The starting design is an antibody Fv that sits against the strands of a DUF3019 domain-containing protein from Thalassotalea. All structures and binding outcomes described here are computed predictions rather than measurements.

Target sequence (possibly a single domain): MRFKLGVKRWLLIAGILSQPLVNAQEVVLNISPTICIVNKMGEPCTMTVNVNWQTPNAGNYCLYQDAEQLTCWQNTASIATRLNIHLQQNMMFSLRDQETILAQKQIRVNASAPRKFRRKLRAQWSVF

Starting design: VH: QVQLQQPGAELVKPGASVKLSCKASGYSFEYDATHWVKQRPGHGLEWIGEIVVGEDFINYNEKIQKKATLTADKSSSTAFMQLSSLTSEDSAVYYCARTGIYDPTMVWGAGTTVTVSS VL: DILLTQSPAILSVSPGERVSFSCRASQSVGKFLHWYQQRTNGSPRLLIKYGTTLESGIPSRFSGSGSGTDFTLSINSVESEDIANYYCQQILITPLTFGSGTKLEIK

Predicted structure:
Amino acid sequence: MRFKLGVKRWLLIAGILSQPLVNAQEVVLNISPTICIVNKMGEPCTMTVNVNWQTPNAGNYCLYQDAEQLTCWQNTASIATRLNIHLQQNMMFSLRDQETILAQKQIRVNASAPRKFRRKLRAQWSVF
Amino acid sequence: QVQLQQPGAELVKPGASVKLSCKASGYSFEYDATHWVKQRPGHGLEWIGEIVVGEDFINYNEKIQKKATLTADKSSSTAFMQLSSLTSEDSAVYYCARTGIYDPTMVWGAGTTVTVSS
Amino acid sequence: DILLTQSPAILSVSPGERVSFSCRASQSVGKFLHWYQQRTNGSPRLLIKYGTTLESGIPSRFSGSGSGTDFTLSINSVESEDIANYYCQQILITPLTFGSGTKLEIK
């Protein structure tokens, strides 16, 4: 299964529906893309990400950006959604049950390549 | 400059389907999201869904009766929304709007007024 | 889904008065809230982005404040051209949602 921008909601869940209950204890957190691009390092970065997570049992879970709570879901065992984030530096995103961290993913901030290089690379590749 | 062109009006009969178009220019149609928003007369704004052509990604508002099918044609930079099994409750203005992956502010089209007449 | 509650439903004021529009989110949206003006028969026009940032080309009499769950749009001296409906929109997470709107009337 590919975890890219543009994947349909069900793609992350399909493997779980066939799994026995013993394997349902694993927590999965996927966020993509994992790199936020700025024109110049030090500039704030805003980016749209796909967020998919699942837990063994429905519960109340929140997504955090470092110590800041972004959003929460109640009585939920899985989610596939799009989220806008804002960061000025590499930051850790975590899915939590109250204060307990269940899974984490780092998102990094990188400076873009010069415009002429970006245009050339895009012309040679299909989609990233 | 980002621009979204929509036809002004569509008159359709109950039970029929209509395919609304949204022609984009001035941005990377393949990588940006195209959104659709419904506004019934005297009502607020309701997000229908989004499509990102280059990622084969479509996201619908799950709380709305699924009447919409989102598609796009990359070669003409045109997004489409087909509305099926139309009733009078589907009479509304339908906007398309664009957000960028690094700039999630919406740029709006002028909207298409759909009238479902008996 | 994040519910946006706008109040009041109708504001009726005289030209030159200061007005404030309230938008309250059912859970925090951080700074991911926009304000729109919609005139009769018009499409939504972005006024304030990210809670507080004035959009280019919007008159400086408009301002926004707040973050998290409580947001305010203000017009410091209302003009007749400001007759419109005003909507907040959260863009933190899909499904994207809008407030029910506040209608501004000029006496």

Numbering is sequential along each chain. Binder residues carry H: for the heavy chain or L: for the light, and unprefixed residues belong to the target.

CDR-L3 runs along a target strand, with L:Ile91, L:Leu92 and L:Thr94 hydrogen-bonding through their backbones to Thr81, Arg82 and Asn84. CDR-L1 covers Asn84 to His86 and reaches Thr71. In CDR-H2, H:Glu50 forms a salt bridge with Arg82, while CDR-H3 lies over Pro33, Cys36, Ile37 and Thr46 to Thr48. Each mutant is built on, and compared with, the best design so far, called the baseline.

## Mutant 1: L:K31N

L:Lys31, in CDR-L1, lies against His86 and hydrogen-bonds to it. In this model, L:K31N appears to leave the binder better at binding the target, and it becomes the baseline. Asparagine keeps the hydrogen bond with a shorter, uncharged side chain. The contacts do not explain the gain, though ordering a less flexible residue may cost less.

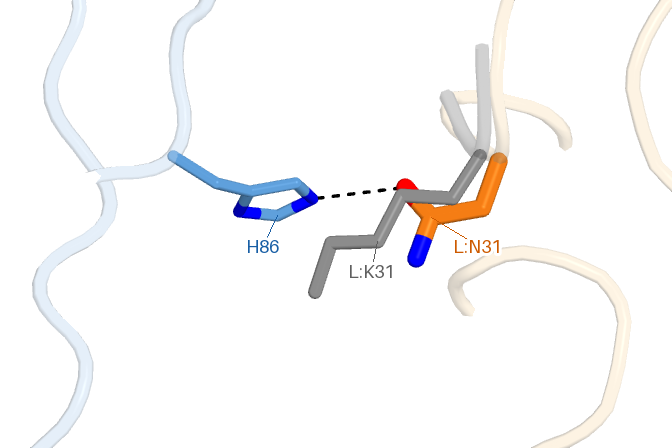
L:K31N beside His86, with the old side chain gray, the new one orange and the target blue. Throughout, dashed lines are the polar contacts of just the one model drawn; the description keeps to bonds found in a majority of the models.

## Mutant 2: L:N31S/L:F32L

L:Asn31 hydrogen-bonds to His86, and its neighbour L:Phe32 covers Asn84, Ile85 and His86. Against the baseline, this variant loses heavily on predicted affinity and is discarded. Serine only grazes His86, and leucine no longer reaches Ile85. Contacts also shift elsewhere, with L:Gln27 losing its bond to Thr71. The smaller side chains probably cover this patch too thinly, but their separate effects are unknown.

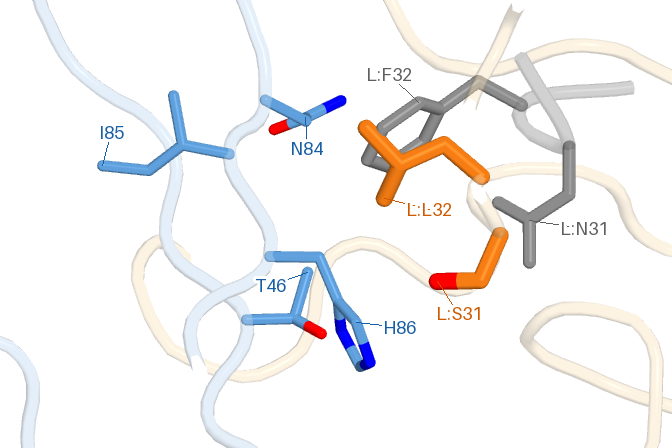
L:N31S/L:F32L with Thr46, Asn84, Ile85 and His86.

## Mutant 3: H:F57W/L:G30K

H:Phe57, in CDR-H2, rests against Arg82, while L:Gly30, in CDR-L1, makes no lasting contact. Introducing H:F57W/L:G30K is predicted to raise binding, and both mutations are carried forward. The larger tryptophan ring spreads over Asn50, Ala80, Thr81 and Arg82. Lysine forms a salt bridge with Glu68 and a hydrogen bond to Gln65, and nearby L:Gln27 gains a bond to the Leu70 backbone. Either the broader aromatic surface or the new charge pair could account for the gain.

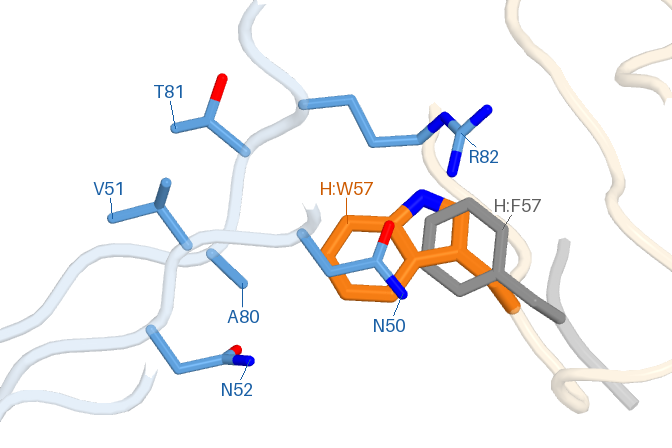
H:F57W with Asn50, Asn52, Ala80, Thr81 and Arg82.

## Mutant 4: H:D32Q

H:Asp32, in CDR-H1, has no persistent contact with the target. The computed result for H:D32Q is essentially no change from the baseline, which stands. Glutamine also stays out of contact, so the charge here probably matters little.

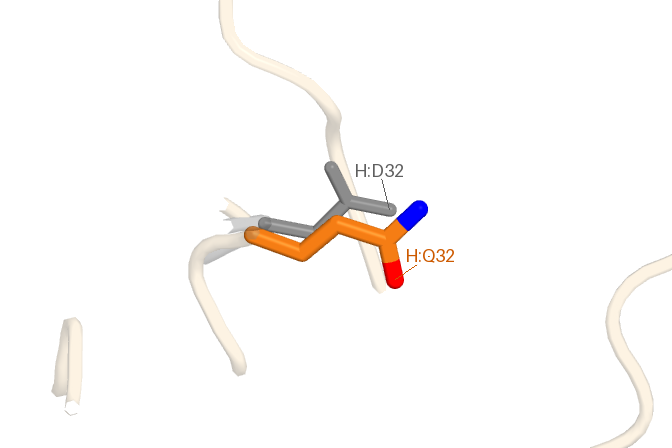
H:D32Q, with no target residue near enough to be drawn.

## Mutant 5: H:I101L/H:P104S

In CDR-H3, H:Ile101 hydrogen-bonds through its backbone to Thr48, and H:Pro104 lies against Thr46 and Asn84. In this variant, modelled recognition of the target is intact but no better, so neither mutation is kept. Leucine preserves the backbone pairing and contacts Pro33 and Met47, whereas serine only brushes Asn84. Both changes may be minor, or a gain may offset a loss.

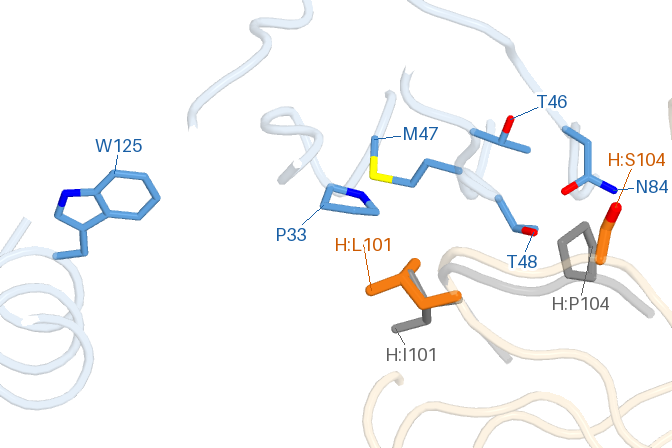
H:I101L/H:P104S with Pro33, Thr46, Met47, Thr48 and Asn84.

## Mutant 6: H:V52Q/L:T94Y

H:Val52, in CDR-H2, skims Arg82. L:Thr94 uses both backbone and side chain to hydrogen-bond to Thr81 and Arg82. The pair is a predicted loss for binding and is set aside. Glutamine remains marginal, while tyrosine lies against Arg82 and retains only the backbone pairing with it. The pose shifts, and H:Trp57 loses Asn50 and Ala80. The likely cause is that a bulky ring cannot reproduce the short-range bonds of threonine, although this mutant alone cannot separate the two changes.

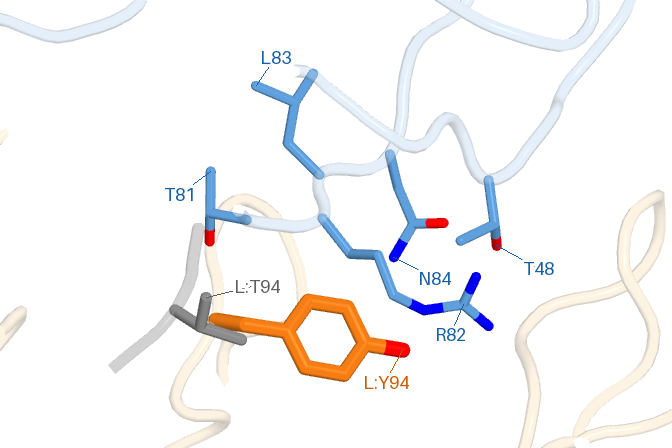
L:T94Y with Thr48, Thr81, Arg82, Leu83 and Asn84.

## Mutant 7: H:W57D/L:I93E

H:Trp57 spans Asn50 and Ala80 to Arg82, and L:Ile93, in CDR-L3, contacts Thr71, Thr81 and Leu83. In this model, the two mutations appear to leave the binder worse at binding, and the baseline stays. Aspartate hardly reaches Asn50 and forms no salt bridge with Arg82. Glutamate hydrogen-bonds to Thr71 and still meets Leu83, but loses Thr81. Exchanging nonpolar surface for charges that find no partner plausibly explains the decline, though either site could be responsible.

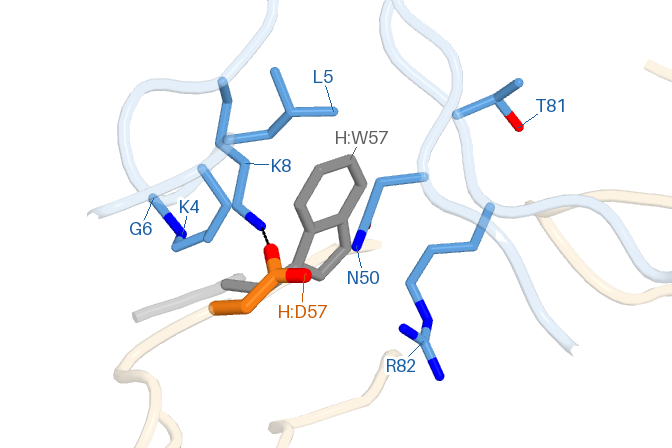
H:W57D with Asn50, Thr81, Arg82 and the target's Lys4, Leu5, Gly6 and Lys8.

## Mutant 8: L:L92P

L:Leu92 rests on Leu83 and pairs its backbone with that of Asn84. Against the baseline, L:L92P loses by a wide margin on predicted affinity and is dropped. No reliable pose emerges, so new contacts cannot be assigned. Proline lacks an amide hydrogen and restricts the backbone, which probably disrupts the pairing between CDR-L3 and the target strand.

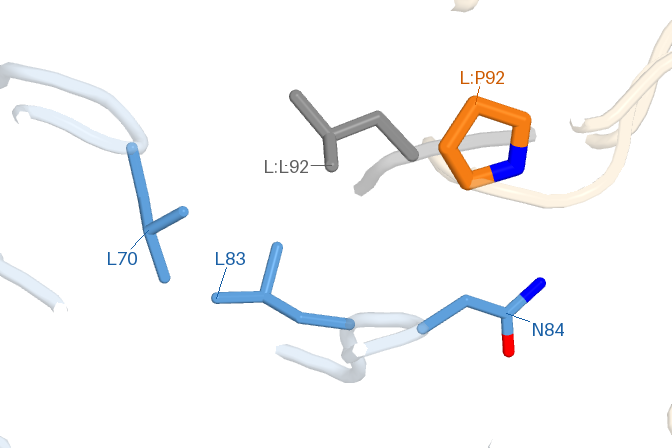
L:L92P with Leu70, Leu83 and Asn84.

## Mutant 9: H:V52Q

H:Val52, in light contact with Arg82, is now changed alone. Introducing H:V52Q is expected to leave binding about the same, and it is not adopted. Glutamine hydrogen-bonds to Asn50 and Arg82, but H:Glu55 loses its own bond to Asn50, so the contacts may simply be traded. This result points to L:T94Y as the main cause of the loss in mutant 6.

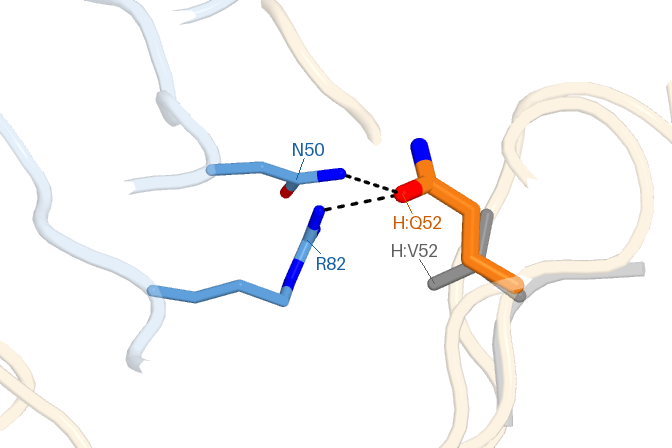
H:V52Q with Asn50 and Arg82.

## Mutant 10: H:I101V/L:Y50P

H:Ile101 bonds to Thr48 through its backbone, and L:Tyr50, in CDR-L2, leans on His86. The prediction for this pair is no appreciable change, and the baseline is retained. Valine keeps the backbone bonds, while proline loses touch with the target. The tyrosine contact therefore seems dispensable.

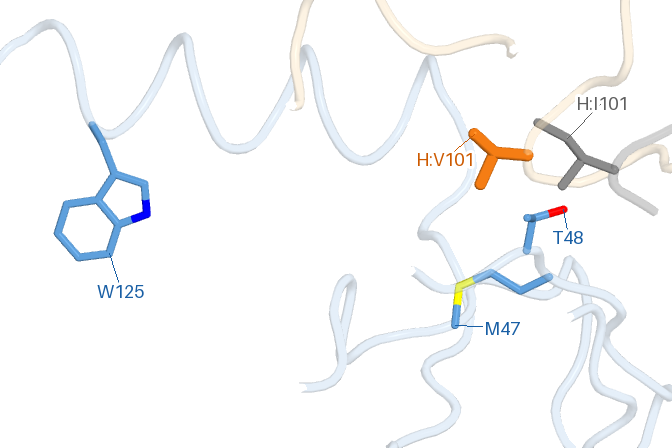
H:I101V with Met47, Thr48 and Trp125.

## Mutant 11: L:Y50H

This mutant alters only L:Tyr50, the CDR-L2 contact with His86. With L:Y50H, predicted recognition of the target is intact, and the baseline does not change. Histidine makes no lasting contact, which supports the inference that this position contributes little.

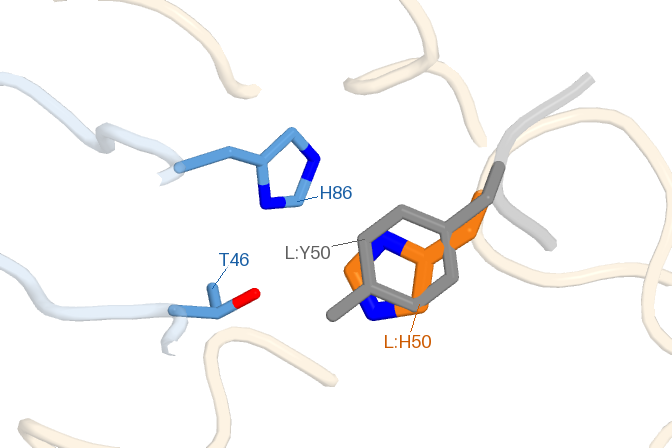
L:Y50H with Thr46 and His86.

## Mutant 12: L:Y50M/L:L92F

L:Tyr50 contacts His86, while L:Leu92 contacts Leu83 and pairs with the Asn84 backbone. L:Y50M/L:L92F is a predicted gain for binding, and both mutations enter the baseline. Methionine only grazes His86. Phenylalanine preserves the backbone pairing and extends to Leu70 as well as Leu83. Fuller coverage of these two leucines is the more plausible explanation, given the tolerance at L:50, but L:L92F is not tested alone.

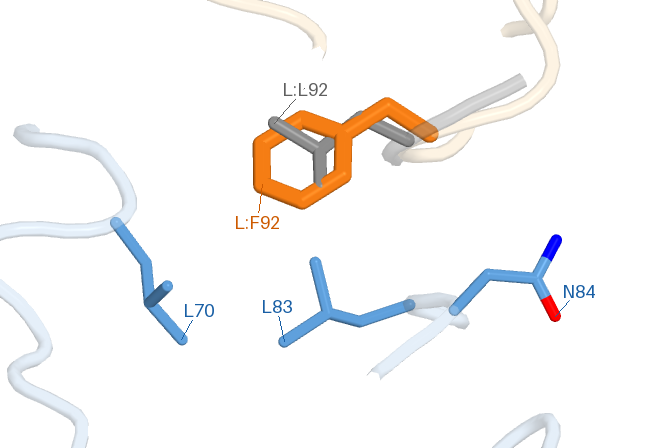
L:L92F with Leu70, Leu83 and Asn84.

## Mutant 13: H:N59E

H:Asn59, in CDR-H2, hydrogen-bonds to the backbone of Ala80. In this model, H:N59E appears to leave the binder no better or worse, and it is not kept. Glutamate loses that bond and only skirts Ala80, Thr81 and Arg82. The bond seems inessential, and the added charge finds no salt bridge.

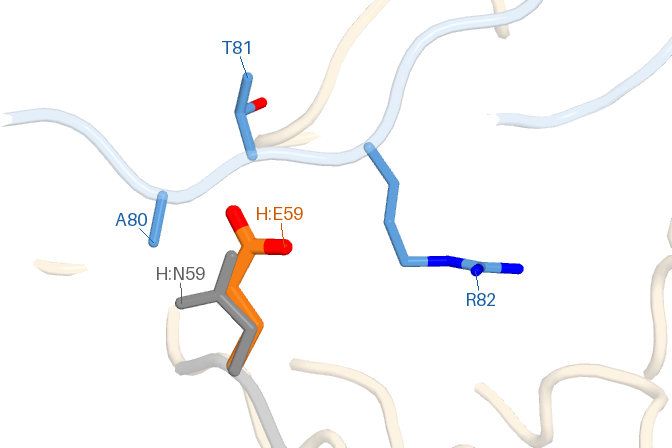
H:N59E with Ala80, Thr81 and Arg82.

## Mutant 14: L:K30R/L:I91V

L:Lys30 forms a salt bridge with Glu68, and the backbone of L:Ile91 bonds to Asn84. This variant ties with the baseline on predicted affinity and does not replace it. Arginine keeps the salt bridge and hydrogen-bonds to Gln65, while valine keeps the bond to Asn84. Both substitutions are conservative, which probably explains the tie.

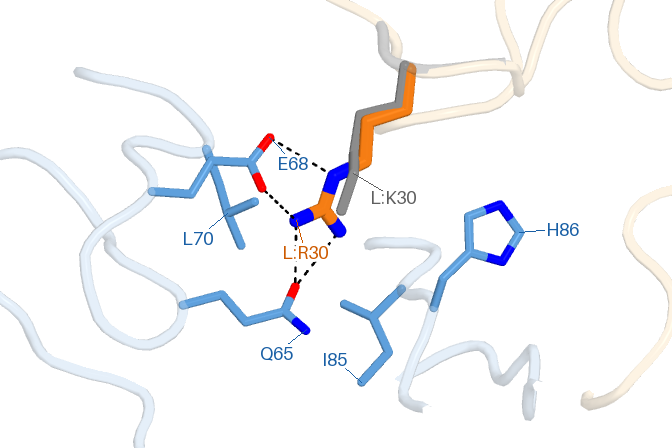
L:K30R with Gln65, Glu68 and Leu70, the old binder laid onto the new pose.

## Mutant 15: H:I101V/L:M50N

In the current baseline, H:Ile101 lies against Pro33 and Thr48 and bonds to the latter through its backbone, while L:Met50 just reaches His86. Introducing H:I101V/L:M50N is predicted to leave binding intact without improving it, so the baseline remains. Valine gives up the packing but retains the hydrogen bonds, and asparagine falls out of contact. The backbone at H:101 appears to matter more than the exact side chain.

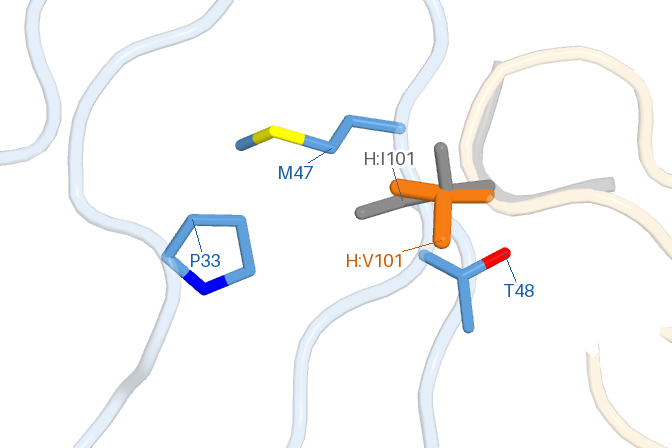
H:I101V with Pro33, Met47 and Thr48.

## The resulting design and the target's preferences

The best design is mutant 12, which carries H:F57W/L:G30K/L:K31N/L:Y50M/L:L92F. Its interface is modelled with confidence, and its predicted binding is far better than that of the starting design.

Final design: VH: QVQLQQPGAELVKPGASVKLSCKASGYSFEYDATHWVKQRPGHGLEWIGEIVVGEDWINYNEKIQKKATLTADKSSSTAFMQLSSLTSEDSAVYYCARTGIYDPTMVWGAGTTVTVSS VL: DILLTQSPAILSVSPGERVSFSCRASQSVKNFLHWYQQRTNGSPRLLIKMGTTLESGIPSRFSGSGSGTDFTLSINSVESEDIANYYCQQIFITPLTFGSGTKLEIK

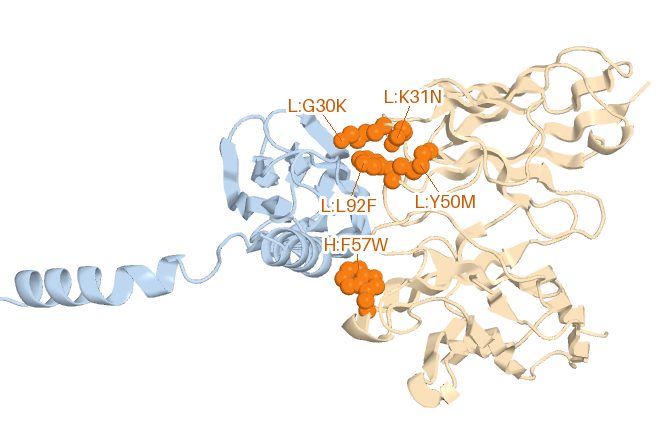
The final complex, with the target pale blue, the binder pale orange and side chains that differ from the start as orange spheres.

The predictions favor a binder whose CDR-L3 pairs with the target strand from Thr81 to Asn84. This calls for a backbone free to hydrogen-bond at L:92, ideally bearing phenylalanine to cover Leu70 and Leu83, with nonpolar isoleucine at L:93 and threonine at L:94. Around His86, asparagine at L:31 and phenylalanine at L:32 are favored. The best designs also place tryptophan at H:57 beside Arg82, which H:Glu50 and H:Glu55 engage, and a positive side chain at L:30 opposite Glu68, although the benefits of H:57 and L:30 are seen only together.

H:101 keeps its backbone pairing with Thr48 as isoleucine, leucine or valine, and H:32, H:52, H:59 and L:50 appear tolerant of the substitutions tried. The predictions argue most strongly against proline at L:92 and against shrinking L:31 and L:32 together. They also disfavor tyrosine at L:94 and the joint replacement of H:57 and L:93 with acidic residues.